Researcher: The target is a DUF3347 domain-containing protein from Mucilaginibacter, or possibly one domain of it: MKKIVKSILFSISLFAAALAAKAQATPPTVLTSYYALKDALVADNSTEAQAKAKALLVALNNIPADQQKNWKSYTDKLQFDSRHISETTSIDHQREHFTSLSKNMLESIKALKLNTDPVYAQYCPMKKATWLSDSADIKNPYYGKQMLTCGKVTETLNR

The starting design is a 63-residue minibinder: QNFYEDFKDMTEEDLEEAIEHLEQRLEVLEARGGTPEQEKQIENIKIALRILYRLLEEVRAAQ

Predicted structure:
Amino acid sequence: MKKIVKSILFSISLFAAALAAKAQATPPTVLTSYYALKDALVADNSTEAQAKAKALLVALNNIPADQQKNWKSYTDKLQFDSRHISETTSIDHQREHFTSLSKNMLESIKALKLNTDPVYAQYCPMKKATWLSDSADIKNPYYGKQMLTCGKVTETLNR
Amino acid sequence: QNFYEDFKDMTEEDLEEAIEHLEQRLEVLEARGGTPEQEKQIENIKIALRILYRLLEEVRAAQ
């Protein structure tokens, strides 16, 4: 009786831990990771931008094998800029790579139809560069708090 | 951030577009009245505009 009860309680504890691990195992998408990186730059947070660029790089590396062929020409460019952002804490260098990353992400979304929700392509005339957001509200990742609302929506990608 | 370094290589046409955009943003922000954050943005836009006006004057004088 005591040995059976201890075994049941141990098994229930392991099952609960497995369920918690399963709930935590949902990886962020490429788009979700891109938006997290954008938000770090909006916040002027180069350390967080470095961390979010690493997460984006992980998401790019984890594209399923049966999709890799369709992605190949797009992932190389996205990986290049994501890697460079992840390797520095200089926000100026991160923002330089973010311009190219954002252009290539927009092309990837269009070609691969990556979005299920609207994507707002937004433009900073000071930087002459686009960024992407899941919100139509302007929060500028190139200038952050210095000029938070500088920009405009130039294109909405609906599905 | 250094507005001069961001703006120094802009063409005359780029400078004119940037000025128009920031003047429109400034008008909207000043009409709403200000939180401390909005007043800081207004101040930053005015600084950026001053630099843009100076650069535009320099580009036009060089022609």

How does it sit?

Modeller: All structures and outcomes here are computed; none of these binders has been made or measured. Three binder helices lie against a surface built mostly of loops. On helix 1, Phe3 rests against target Tyr143, Gln146 and Met147, while Asp6 pairs with target Lys127. Binder Phe7, Ala18 and Leu22 gather around target Met126. Along helix 2, Asp14 pairs with target Lys128, and His21 and Arg25 hydrogen-bond to target Gly151 and Thr149, respectively. On helix 3, Gln41 meets target Leu148 and Asn44 meets target Gln146.

Researcher: What does Asp14→Met/Asn44→His do?

Modeller: It is predicted to destabilize the complex, so the start remains our baseline, the best design so far. Methionine cannot keep the salt bridge to target Lys128, and histidine may not reproduce asparagine's hydrogen bond to the Gln146 backbone. The variant has no reliable placement, so both explanations are inferences.

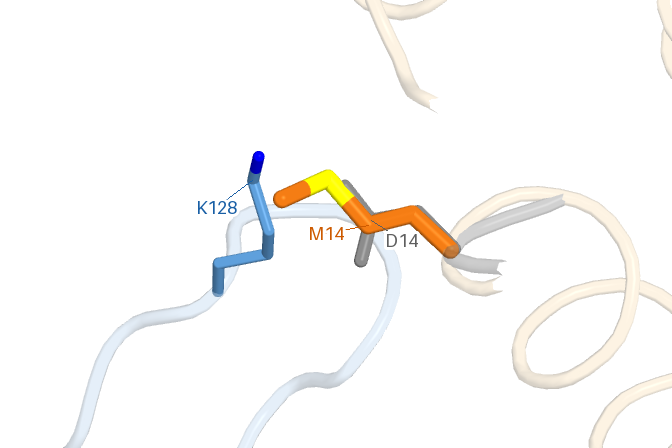
Asp14→Met beside Lys128, with the old side chain gray, the new one orange and the target residue blue. Only one of the repeated predictions is pictured each time, with dashes for its possible hydrogen bonds; the text goes by what most predictions agree on, which may be fewer bonds.

Researcher: And Phe7→Tyr/Asn44→Leu?

Modeller: Predicted affinity is lower. Tyrosine adds a polar hydroxyl to a ring that lies against target Met126, while leucine has no amide to bond with the Gln146 backbone. Either could cost something, though how this variant sits is uncertain.

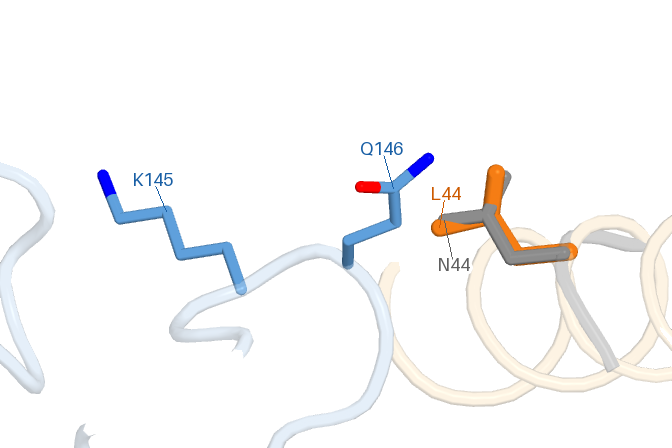
Asn44→Leu near target Lys145 and Gln146.

Researcher: How about Arg25→Gln/Gln41→Ser?

Modeller: This pair is predicted to stabilize the complex greatly, and it becomes the baseline. Gln25 keeps the hydrogen bond to target Thr149 and adds contact with Cys150, whereas Ser41 only grazes the loop around Leu148. Elsewhere, binder Met10 now reaches target Met126, Glu17 reaches Pro125, and Asp6 shifts its packing from Tyr143 to Lys127. Shorter side chains may let the helices settle better, but neither swap can be credited alone.

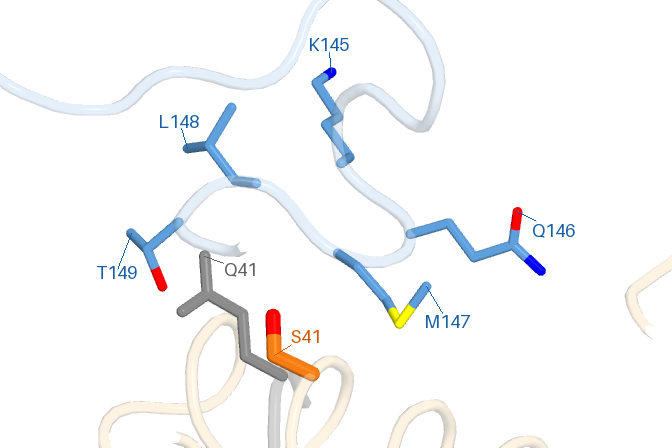
Gln41→Ser beside the target stretch from Lys145 to Thr149.

Researcher: What happens with Asp6→Tyr/Gln25→Ser?

Modeller: Predicted affinity falls sharply. In the baseline, Asp6 both forms a salt bridge with target Lys127 and hydrogen-bonds to Tyr143. Tyrosine is bulky and uncharged, and serine may be too short to reach Thr149 and Cys150 as glutamine does. There is no dependable bound structure to check this against.

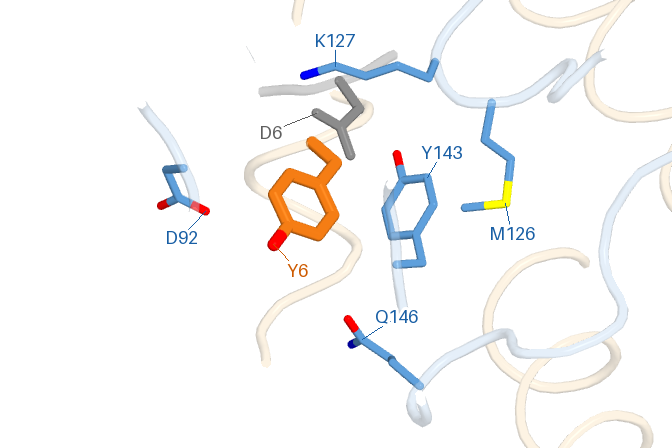
Asp6→Tyr with target residues including Lys127 and Tyr143.

Researcher: And Asp6→Ala/Phe7→Leu, both on helix 1?

Modeller: They are predicted to destabilize the complex severely. Alanine offers neither a charge for target Lys127 nor a hydrogen-bond partner for Tyr143. Leucine stays hydrophobic but lacks the broad aromatic face that often suits a methionine such as Met126. With the new contacts unresolved, these are only likely causes.

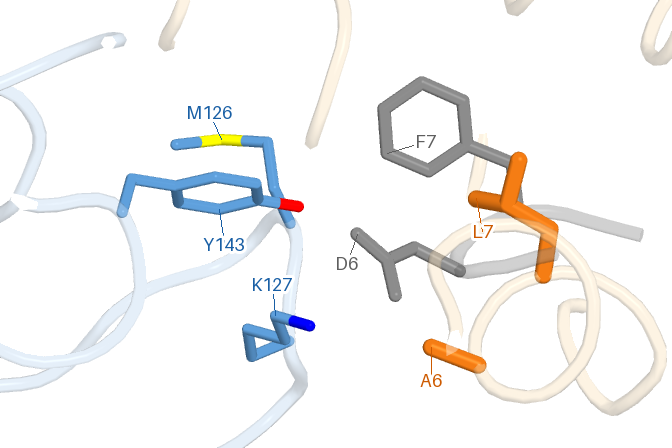
Asp6→Ala/Phe7→Leu near target Met126, Lys127 and Tyr143.

Researcher: Where does Gln24→Glu/Ser41→Leu land?

Modeller: Its predicted affinity is higher, and both swaps carry forward. Where serine hardly met the target, Leu41 lies against Met147 and Thr149, and binder His21 gains contact with target Cys150. Position 24, on helix 2, makes no lasting contact either way. That points toward leucine's added packing, although an effect of the new charge cannot be excluded.

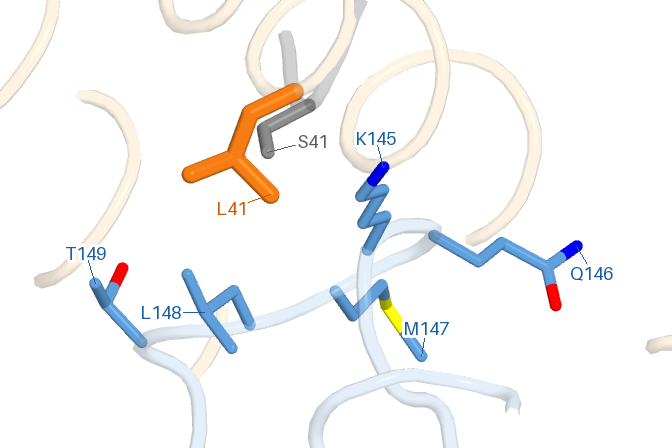
Ser41→Leu alongside target Lys145 through Thr149.

Researcher: What about Phe3→Thr/Glu17→Lys?

Modeller: Predicted affinity is much lower. Threonine is probably too small to replace a ring spanning target Tyr143, Gln146 and Met147. In this baseline, Glu17 touches target Pro125 and forms a salt bridge with Lys152, so lysine could turn attraction into repulsion. The variant itself cannot be placed with confidence.

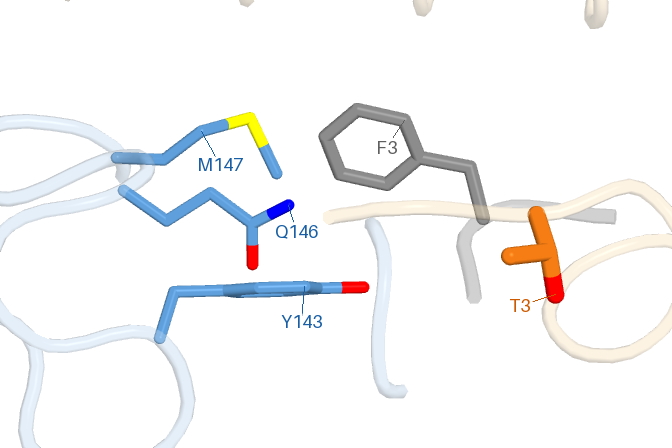
Phe3→Thr beside target Tyr143, Gln146 and Met147.

Researcher: How does Leu22→Arg/Gln25→Phe fare?

Modeller: It is predicted to destabilize the complex strongly. Leu22 sits against target Met126 and Cys150, a nonpolar patch where arginine's charge would probably be costly to bury. Phenylalanine, meanwhile, cannot make glutamine's hydrogen bond to Thr149. This reasoning rests on the baseline, since no clear binding mode emerges.

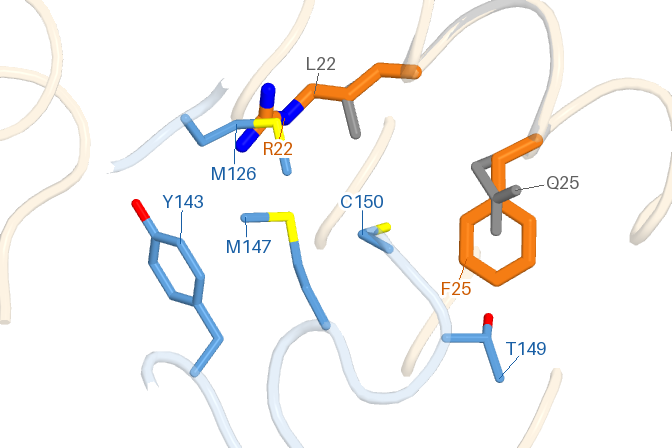
Leu22→Arg/Gln25→Phe with target residues including Met126, Thr149 and Cys150.

Researcher: And Asp14→Glu/Leu41→Glu?

Modeller: These swaps are predicted to stabilize the complex, giving a new baseline. Glu14 preserves the packing and salt bridge with target Lys128. Glu41 keeps leucine's contacts, adds Leu148, and hydrogen-bonds to the backbone of Leu148 and Thr149 and to the Thr149 side chain. Binder Gln1 loses touch with target Gln146. Glutamate plausibly suits this loop because its stem can pack while its carboxylate accepts hydrogen bonds, though the swap at 14 may also contribute.

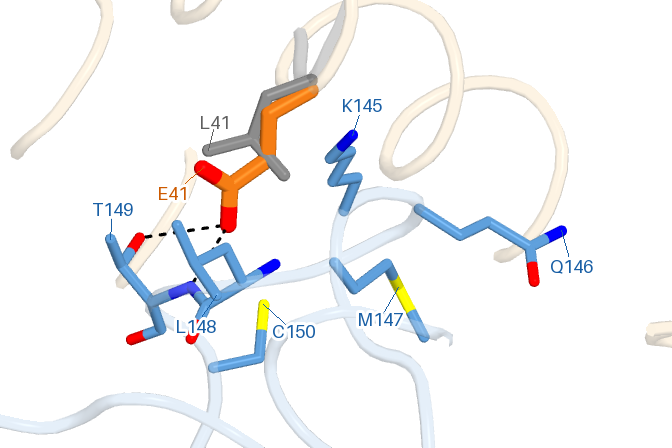
Leu41→Glu beside target Lys145 through Cys150.

Researcher: What comes of Glu14→Met/Leu22→Val?

Modeller: Far lower predicted affinity. Methionine removes the acidic partner of target Lys128. Valine is shorter than leucine and less comfortable in a helix, so it may fail to reach Met126 and Cys150. The modelled arrangement is too uncertain to confirm that.

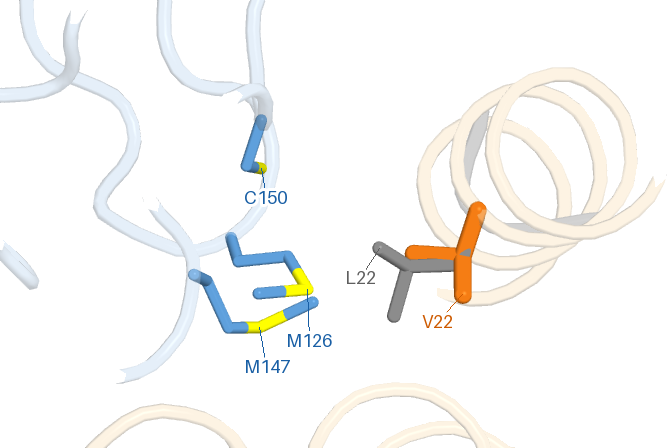
Leu22→Val near target Met126, Met147 and Cys150.

Researcher: What about Glu17→Ala/Ala18→Ser, on helix 2?

Modeller: That variant is predicted to destabilize the complex. Glu17 rested on target Pro125 and Ala18 on Met126, but their replacements only brush those residues. Binder His21, Leu22 and Asn44 also lose packing against target Met126, Cys150 and Gln146, respectively. Trimming one side chain and making its neighbour polar seems to loosen the wider fit.

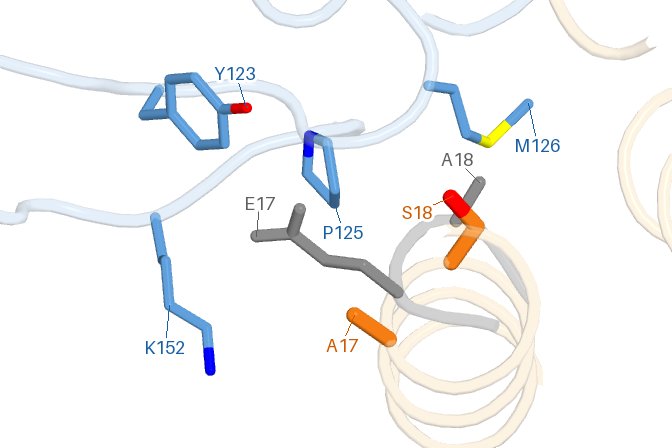
Glu17→Ala/Ala18→Ser with target Tyr123, Pro125, Met126 and Lys152.

Researcher: And Phe3→Val/Asp6→Asn?

Modeller: Predicted affinity drops steeply. Val3 still touches target Tyr143 but gives up Gln146 and Met147. Asn6, though close to aspartate in size, loses both the Lys127 salt bridge and the Tyr143 hydrogen bond. Helix 2 also sheds contacts with target Met126 and Cys150, which suggests that this pair on helix 1 helps seat the rest of the binder.

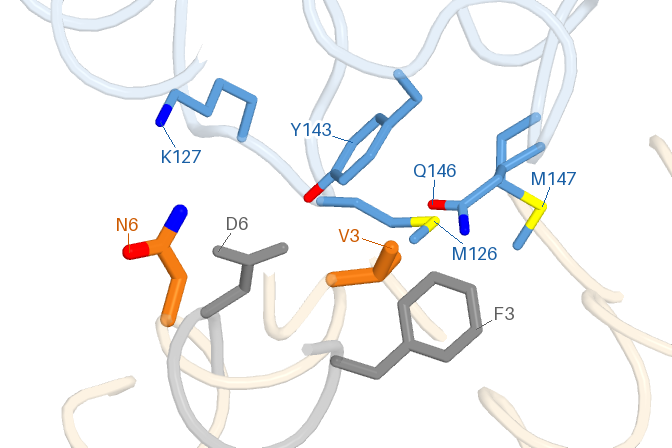
Phe3→Val/Asp6→Asn among target Lys127, Tyr143, Gln146 and Met147.

Researcher: How does Glu17→Arg/Leu22→Arg compare?

Modeller: It is predicted to destabilize the complex greatly. Positive charges replace the side chains that met target Pro125, Met126 and Cys150, at a site already rich in lysines. No trustworthy pose is available. Both variants carrying Arg22 fare badly, which fits a need for a nonpolar residue there, but each includes another swap.

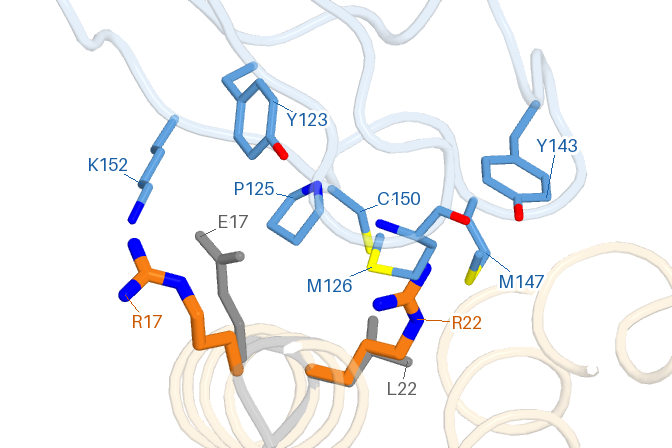
Glu17→Arg/Leu22→Arg with target residues including Pro125, Met126, Cys150 and Lys152.

Researcher: What does Gln25→His/Glu41→Ile give?

Modeller: Lower predicted affinity than the baseline. His25 retains glutamine's hydrogen bonds to target Thr149 and its contact with Cys150. Ile41, however, only skims the loop that glutamate bonded to, and binder Ala18 and Ile45 lose their packing on target Met126 and Met147. Position 41 looks the likelier cause. Since leucine did pack there, shape may matter as well as polarity.

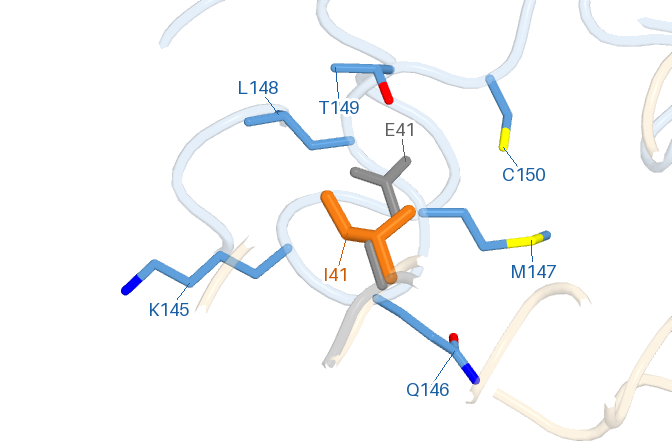
Glu41→Ile alongside target Lys145 through Cys150.

Researcher: And Glu17→Asp/Ile45→Phe?

Modeller: The pair is predicted to destabilize the complex. The shorter Asp17 scarcely reaches target Pro125. On helix 3, Phe45 meets target Met147 and Cys150, as isoleucine did. Binder Leu22 shifts from Cys150 to Met147, while Ala18 and His21 lose packing on Met126. The shorter acid or the larger ring may nudge helix 2 out of place.

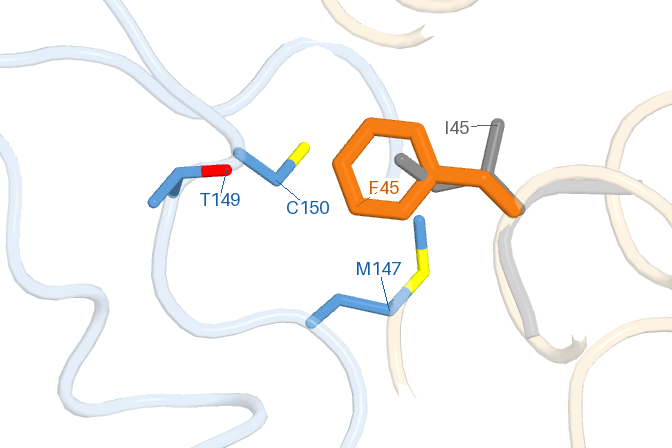
Ile45→Phe near target Met147, Thr149 and Cys150.

Researcher: What happens with Glu14→His/Glu41→Lys?

Modeller: Predicted affinity is far lower. Histidine lacks the negative charge that paired with target Lys128. Lysine donates hydrogen bonds, so it is an unlikely substitute for a glutamate accepting them from the Leu148 and Thr149 backbone. Where the new side chains would lie is unclear.

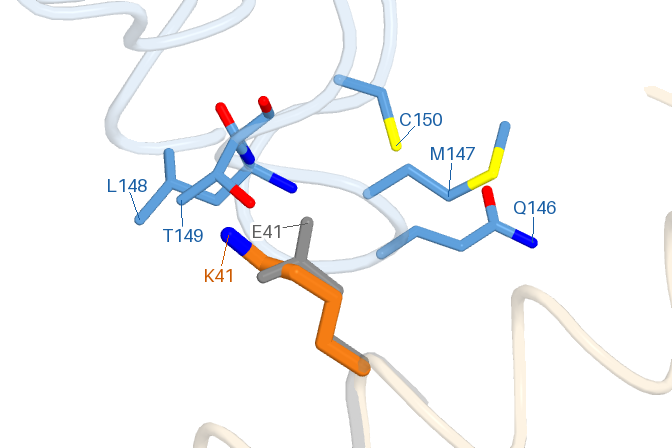
Glu41→Lys beside target Gln146 through Cys150.

Researcher: How about Asp6→Leu/Glu14→Trp?

Modeller: This is predicted to destabilize the complex by a wide margin. Hydrophobic residues replace the acids that paired with target Lys127 and Lys128, and leucine cannot hydrogen-bond to Tyr143. Losing those polar anchors is a reasonable explanation, though the variant yields no convincing bound arrangement.

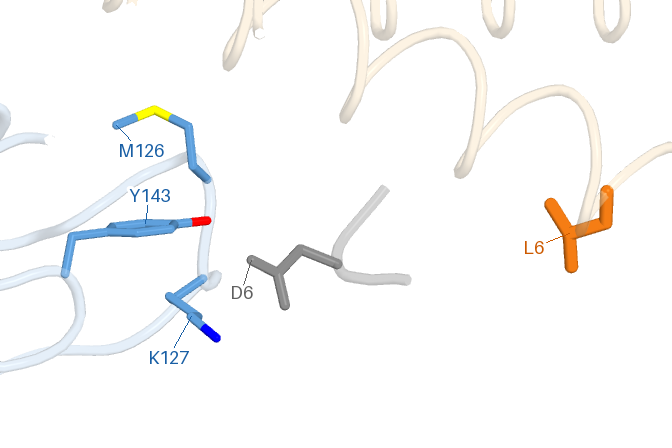
Asp6→Leu near target Met126, Lys127 and Tyr143.

Researcher: Which design ranks highest overall?

Modeller: The one carrying Asp14→Glu/Gln24→Glu/Arg25→Gln/Gln41→Glu relative to the start. Its predicted affinity is much higher than the starting design's, and its interface is modelled with confidence. Its sequence is: QNFYEDFKDMTEEELEEAIEHLEEQLEVLEARGGTPEQEKEIENIKIALRILYRLLEEVRAAQ

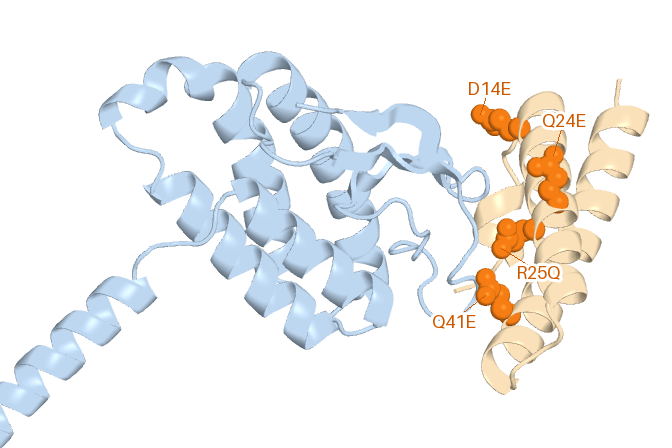
The whole final complex, with the target pale blue, the binder pale orange and the side chains that differ from the start as orange spheres.

Researcher: What does this target want from a binder?

Modeller: The predictions favor a nonpolar centre edged with acids and hydrogen-bonding groups. Binder Phe7, Met10, Ala18 and Leu22 cover target Met126, while Phe3 and Ile45 meet target Met147. Asp6 and an acid at 14 pair with target Lys127 and Lys128, and Glu17 is long enough to rest on Pro125. Binder His21, Gln25, Glu41 and Asn44 hydrogen-bond to the target backbone between Gln146 and Gly151.

Because the swaps come in pairs, each single-position preference is an inference. With that caution, the predictions argue against shrinking Phe3 or Leu22, replacing Phe7, removing the acids at 6 and 14, or putting positive charge at 17, 22 or 41. Facing target Thr149, they favor a neutral hydrogen-bonding side chain at 25 and a glutamate at 41 that can both pack against the loop and accept its hydrogen bonds.